# Reading a minibinder's interface, side chain by side chain

The target was the protein required for attachment to host cells, from an unclassified Variovorax.

Target sequence, possibly a single domain: MKDQWILVANASIARLFRRGSASEALVPVETMTHRESRLKASELAHDRPGREANDNSSGANRFEPRSDVRRKEHLRFAHEISERLDKGLAAGEFGSLLVFASSPFLGELRALLSEPVEKHLKLALNTDLAGLDMAEIESRLPHVLGDANRSA

Starting minibinder: SNMTKEEATEELVEALVFVRPLLRSTKAELLEYGKQFARNYERDLPPGVTFSQADIEAIVERALAQ

The predicted pose of the binder on its target:
Amino acid sequence: MKDQWILVANASIARLFRRGSASEALVPVETMTHRESRLKASELAHDRPGREANDNSSGANRFEPRSDVRRKEHLRFAHEISERLDKGLAAGEFGSLLVFASSPFLGELRALLSEPVEKHLKLALNTDLAGLDMAEIESRLPHVLGDANRSA
Amino acid sequence: SNMTKEEATEELVEALVFVRPLLRSTKAELLEYGKQFARNYERDLPPGVTFSQADIEAIVERALAQ
């Protein structure tokens, strides 16, 4: 059996772990971050001074809603994650994949997974249903190799 | 096929044991997760080999007993 990869992610941070069996410690593979996913719309679409001279309807139409701007950044991050999974699968680094991610990011990520990666996806769970952020999820992970702060 | 039903069963149990404390899952939630796991693993089993509802229930009970 090839290793299992476990992805724990939200729209801003993704952490990959691997294990050979359930009794083995999780081994960190990579941490990916996308700080732009947390930026306000003004921070992403800022610096359009000419818009201020337009009437109200023109100004509103030139700005993407804050949710749409952040969604574009979420999709960019989901694409980055998908590419990393493609690379790992092509290199033979895993044979099964578990995904734990927040909504709506889980759905956005799954839509971007390649067909080969999707065929190795064994479970995809929405962590928001449990009300957990990334720090809480990480505190609940089983033993992680090299994590001196985790007492099993 | 590249795994037996027995091998997939063990992976299903292990995955639910992993999931339960991570998400603080109820039994009902573990049954739903077990269904998803089972459907995905069936792709790796010999043709015609599937997980019944009774199989999934037994797997969840094993995970809860851990």

All structures and effects on binding described here were a model's predictions, not measurements.

## Binder helix 2 and target residues 119 to 124

Step 1 combined F37I and R43K. Binder F37 had rested against target L98, K122 and L123, while R43 hydrogen-bonded to the backbone of target K119 and L121. Per the model, the pair probably impaired recognition severely. No reliable pose emerged to suggest which substitution mattered, and the start remained the running best.

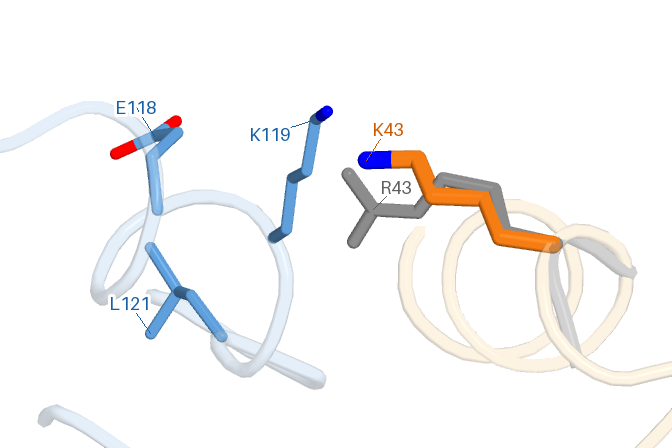
R43K overlaid on the earlier pose near target E118, K119 and L121, with the old side chain gray, the new one orange and target residues blue. Dashes in these pictures mark polar contacts in a single prediction; the discussion ignores those that don't recur across predictions.

Step 2 tried Q36E, where the binder's glutamine had touched target L123 and hydrogen-bonded to the backbone of A124. Computationally, this variant bound less well than the running best. Its placement was uncertain, but glutamate lacks the amide that can donate a hydrogen bond to a backbone carbonyl, which may explain the loss.

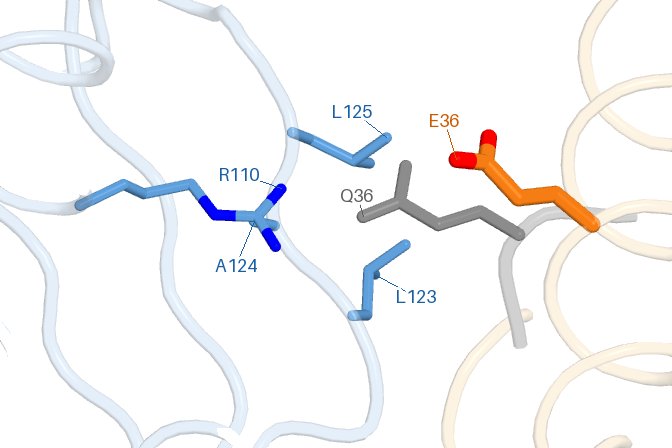
Q36E beside target L123, A124 and L125.

Step 3 paired R43D with D44Y, replacing the arginine that bonded to the target's backbone and an aspartate that formed a salt bridge with target K122. Predicted binding was far weaker. The model could not settle on a pose; giving up both polar links together was a plausible cause.

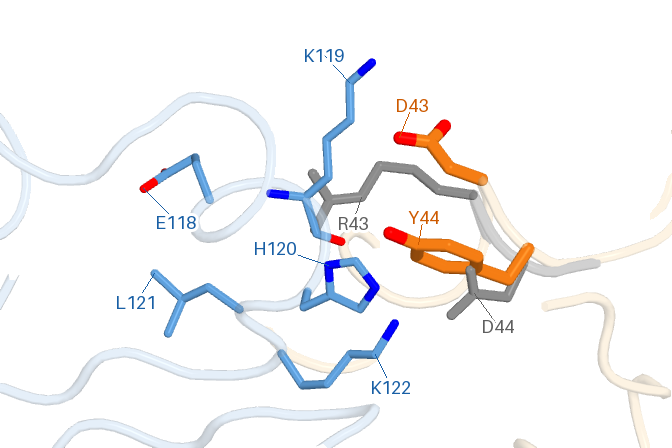
R43D and D44Y overlaid on the earlier pose near target K119, L121 and K122.

## Binder helix 1 and the target's strands

Step 4 made E14S, shortening a binder side chain that had lain against target A22. All told, the variant was predicted to bind more weakly. It had no dependable pose, and that modest original contact offered little explanation.

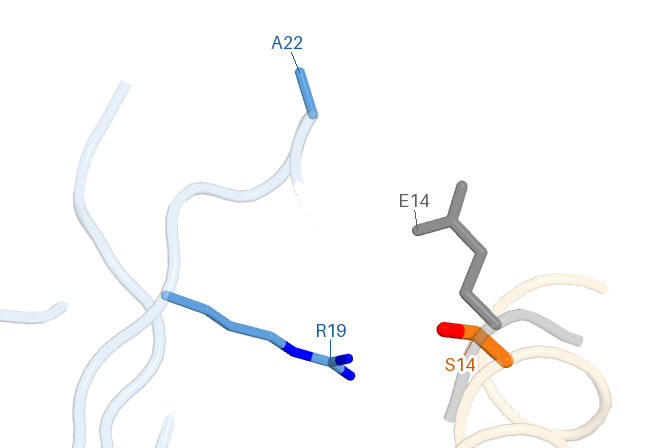
E14S with target R19 and A22.

Step 5 combined E14S with A15I. Binder E14 had touched target A22, while A15 had no consistent partner. This variant was expected to bind more tightly, and it became the running best. S14 hydrogen-bonded to target R19 and the backbone of S21, and I15 met target L98, although binder Q36 and F37 lost contacts. Since E14S alone had fared worse, A15I made the difference in this background, probably by adding nonpolar packing beyond alanine's reach.

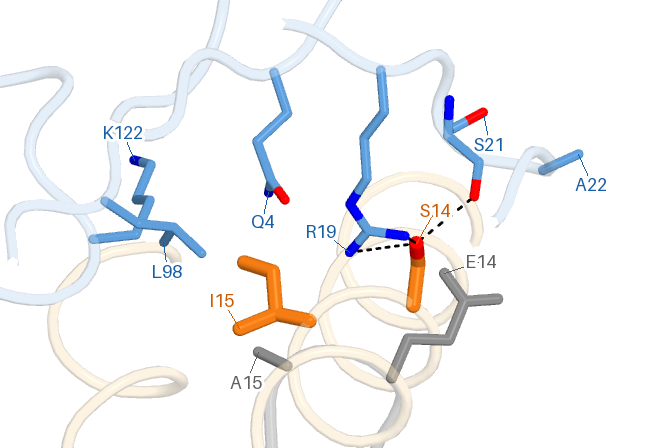
E14S and A15I with target R19, S21, A22 and L98.

Step 6 tried I15Y at the binder's contact with target L98. Put simply, the modelled binder stuck far less tightly. No trustworthy pose was found, but tyrosine's long ring and polar tip may have been too much for a space that suited isoleucine.

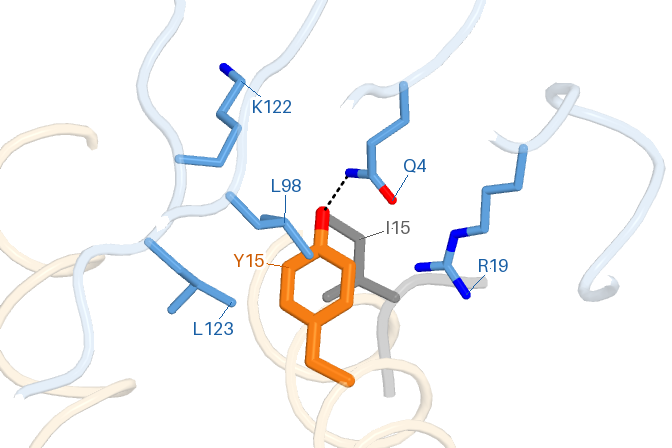
I15Y among target Q4, R19, L98 and K122.

Step 7 brought F18D and L22Y. Binder F18 had nestled among target I6, R19, L26, L98, F100 and P142, and L22 against target F100, I137 and R140. The model suggested badly impaired recognition and gave no clear pose. Burying a carboxylate in a mostly greasy patch is costly, and tyrosine may have crowded its neighbors, but neither was tested alone.

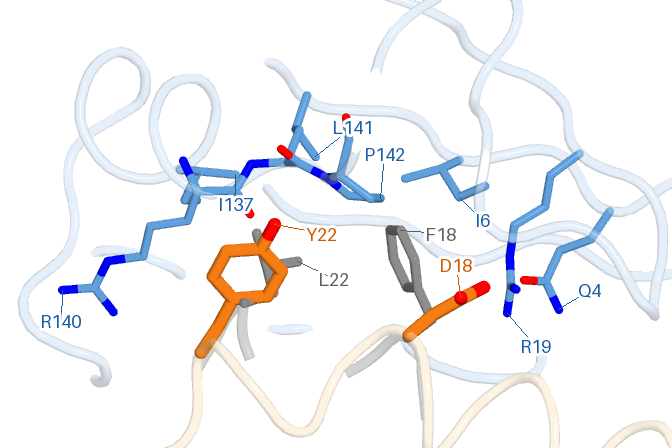
F18D and L22Y overlaid on the earlier pose near target I6, R19, I137 and R140.

Step 8 joined E11K to D44N. Binder E11 had only grazed target M1 and S96, whereas D44 formed a salt bridge with target K122. Computed binding compared very unfavorably with the running best, and the pose was unresolved. Removing two negative charges and adding a positive one plausibly made the binder a poorer partner for that lysine.

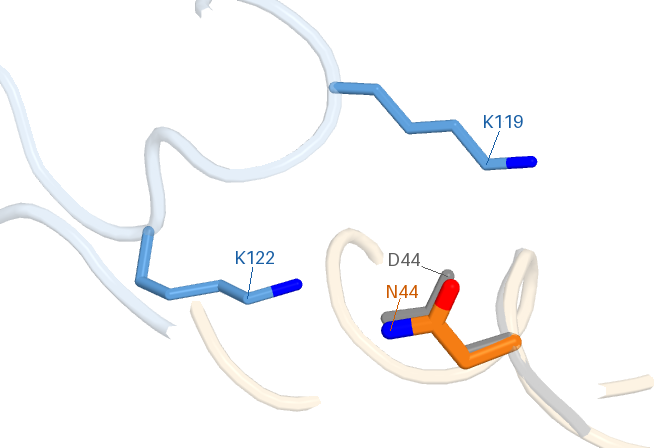
D44N overlaid on the earlier pose beside target K119 and K122.

Step 9 evaluated S14N with R24G. Binder S14 had hydrogen-bonded to target R19 and S21, and R24, in the binder's loop, had touched the like-charged target R140. This binder was predicted to bind more weakly. It adopted a different pose, with N14 bonding to the backbone of target H143 and touching V144, while G24 made no lasting contact. Any relief from charge repulsion was apparently outweighed.

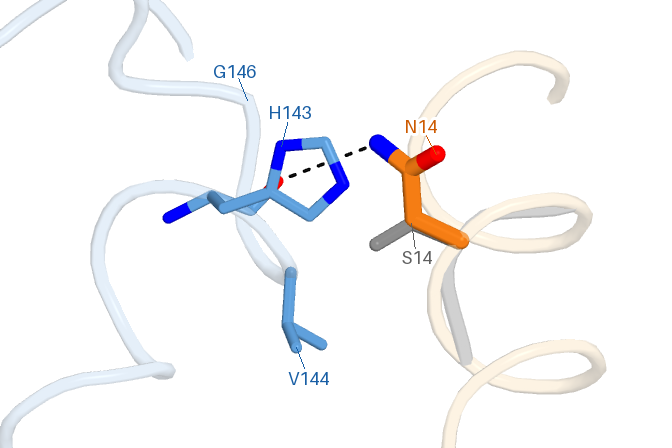
S14N near target H143 and V144, with the old binder overlaid on the new pose.

Step 10 made E11Q alone, at the binder glutamate that skimmed target M1 and S96. Overall, the variant bound far more weakly in the model, which could not place it reliably. Those faint contacts did not explain the drop. Because glutamine keeps roughly the same shape, the missing negative charge was the likelier cause.

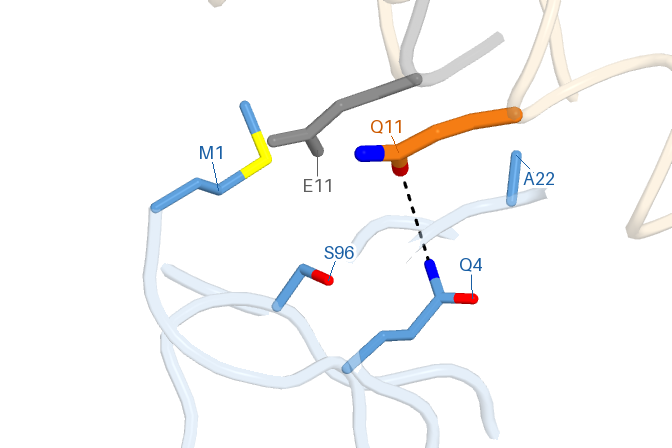
E11Q with target M1, Q4 and S96.

## Target K122 and the two binder helices

Step 11 introduced Y41D, where the binder's tyrosine had leaned on target K122. The variant was expected to bind far more tightly, and it became the running best. D41 formed a salt bridge with K122, as did binder E11, which also hydrogen-bonded to target S96. Binder L23 gained contact with target F100. A small acid probably suited the lysine better than a ring did, and may have left room for E11 to approach.

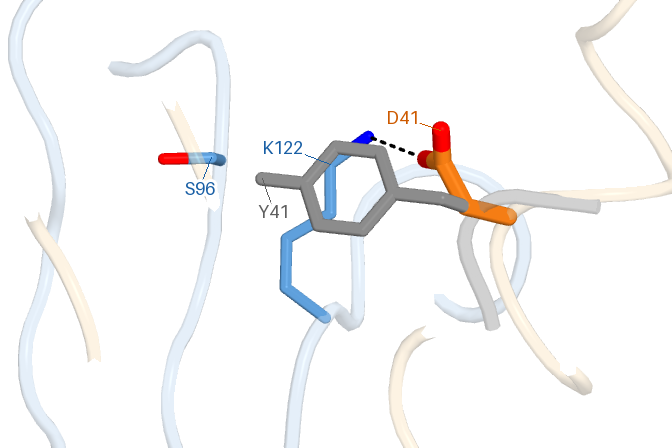
Y41D with target S96 and K122.

Step 12 combined P21M and D44Y. Binder P21 had brushed target R140, and D44 now made only glancing contact with target K119 and K122. In short, the predicted grip was much looser. M21 reached target P142 and Y44 lay against target K119, but binder S14 lost its backbone hydrogen bond to target R19. That loss, or having less negative charge near the lysines, may have outweighed the new packing.

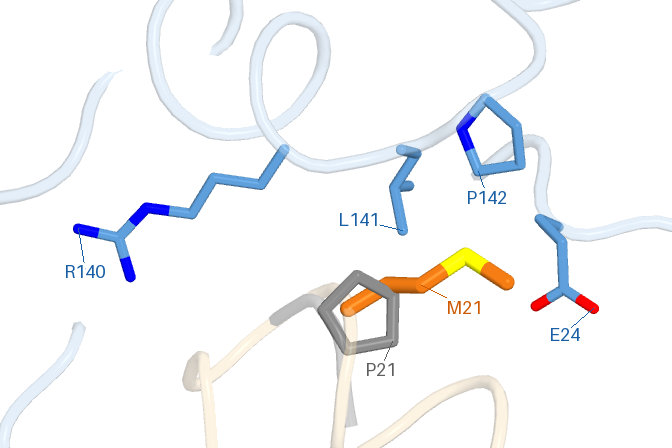
P21M near target E24, R140 and P142.

Step 13 paired S14N with R43K. Binder S14 had bonded to target R19, and R43 to the backbone of target E118. According to the model, recognition probably suffered. N14 kept a hydrogen bond to R19 and touched target A22, but lost the backbone bond; K43 merely rested on target K119. Both conservative substitutions thus gave up a hydrogen bond involving backbone, a possible reason for the decline.

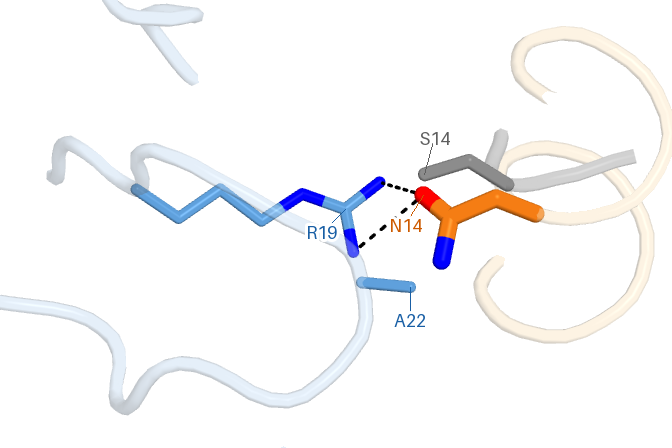
S14N beside target R19 and A22.

Step 14 tried L22G and D44W. Binder L22 had contacted target F100, L129 and L141 and made a backbone hydrogen bond to R140, while D44 sat at the fringe of target K119 and K122. Computationally, binding fell far short of the running best, with no convincing pose. Glycine removes a packing side chain and tends to loosen helices, though trading an acid for tryptophan could also have hurt.

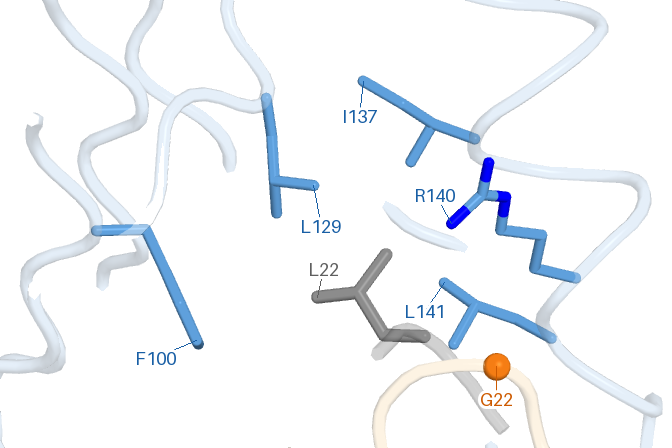
L22G overlaid on the earlier pose among target F100, L129, R140 and L141.

Step 15 evaluated S14Y with Q36I. Binder S14 had bonded to target R19, and Q36 was again touching target L123 and bonding to the backbone of A124. Predicted binding was much weaker, and the placement was uncertain. Isoleucine's side chain cannot hydrogen-bond, and tyrosine may have been too large for serine's spot.

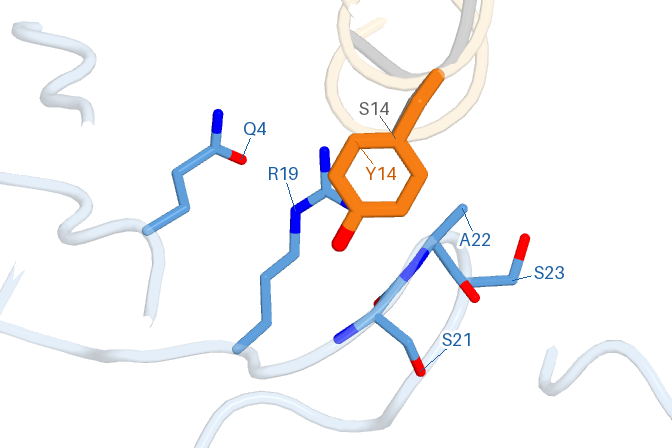
S14Y overlaid on the earlier pose near target R19, S21 and A22.

Step 16 combined L12I and F37V. Binder L12 had no regular target contact, and F37 now touched only target K122. All told, the variant was predicted to bind more strongly, and it became the running best. V37 contacted both K122 and L123 of the target, while I12 stayed off the interface. Binder E11 lost its bond to target S96, and L22 its contact with target L141. Compact valine may have fitted better, but an indirect effect of I12 could not be excluded.

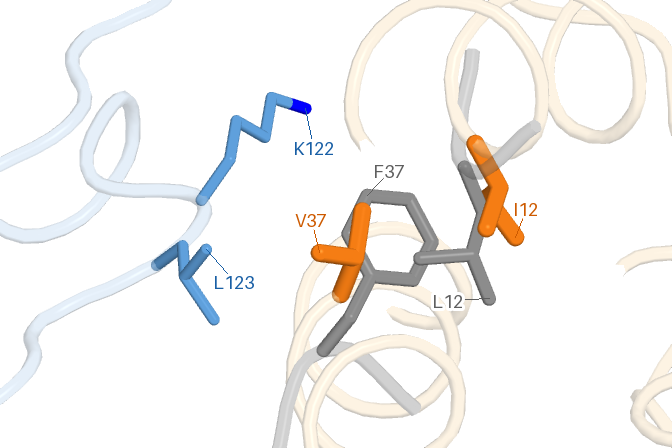
F37V and L12I with target K122 and L123.

## Binder position 18 and the patch around target F100

Step 17 made F18W and P21R. Binder F18 had sat among target I6, R19, L26, L98, F100 and L141, while P21 scarcely reached target R140 and P142. The variant was expected to bind less tightly than the running best. W18 kept those partners and added target E24, with which R21 formed a salt bridge. However, binder E11 and I15 lost their hold on target K122, apparently a poor trade.

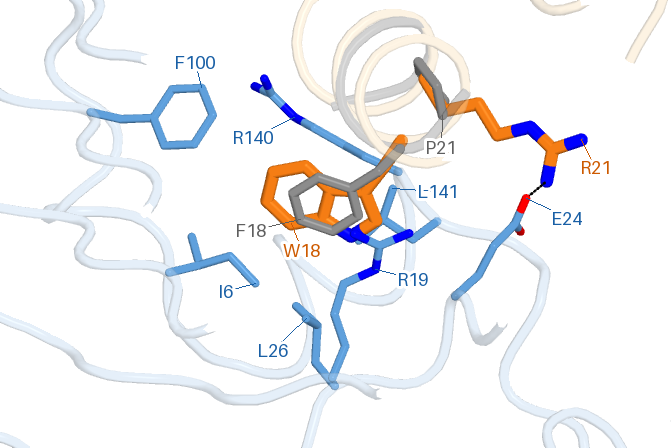
F18W and P21R with target I6, E24, L26 and F100.

Step 18 paired F18W with V37Y, replacing the same phenylalanine and the binder valine that touched target K122 and L123. Put simply, the modelled binder stuck less tightly. W18 no longer reached target R19 or L98, while Y37 hydrogen-bonded to target Q4 and contacted L98 and K122. Binder E11 lost its salt bridge and S14 its backbone hydrogen bond, suggesting that the larger rings had nudged helix 1 aside.

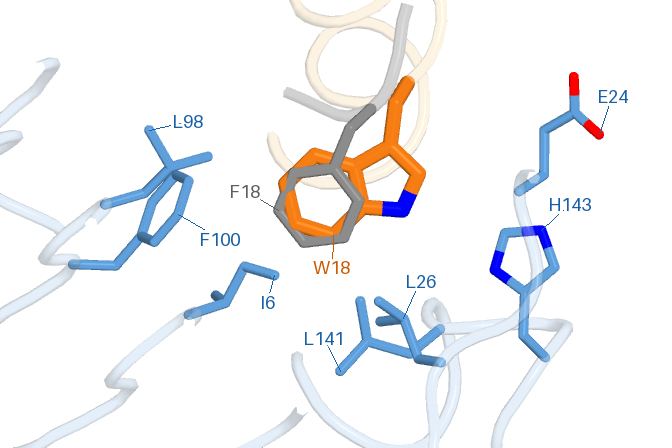
F18W among target I6, L26, F100 and L141.

## The whole interface

The best design overall came from step 16. It carried L12I, E14S, A15I, F37V and Y41D, and was predicted to bind far better than the start, with a confidently modelled interface.

Final sequence: SNMTKEEATEEIVSILVFVRPLLRSTKAELLEYGKQVARNDERDLPPGVTFSQADIEAIVERALAQ

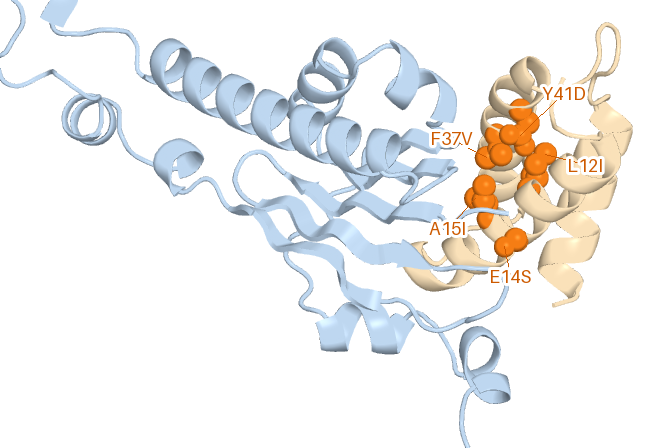
The final complex, with the target pale blue, the binder pale orange and side chains that differ from the start as orange spheres.

The predictions favored acids around target K122, supplied by binder E11, D41 and D44. The evidence was cleanest at positions 11 and 41, since 44 was never changed alone. They also favored nonpolar side chains over the patch around target L98 and F100: isoleucine at binder position 15, phenylalanine at 18, and aliphatic residues at 19, 22 and 23. Binder Y33 and a compact V37 extended the packing to target L123, though positions 19, 23 and 33 were never varied.

Hydrogen bonds completed the modelled fit, with a small serine at binder position 14 facing target R19, and the amides of binder Q36 and the untested N40 meeting the target's backbone. The predictions argued against neutralizing E11, putting an acid at 36 or placing tyrosine at 15. Paired substitutions also cautioned against charge or extra bulk at 18, glycine or tyrosine at 22, and replacing binder R43. Extra contacts were not favored when they came at the expense of the links to target K122 and R19.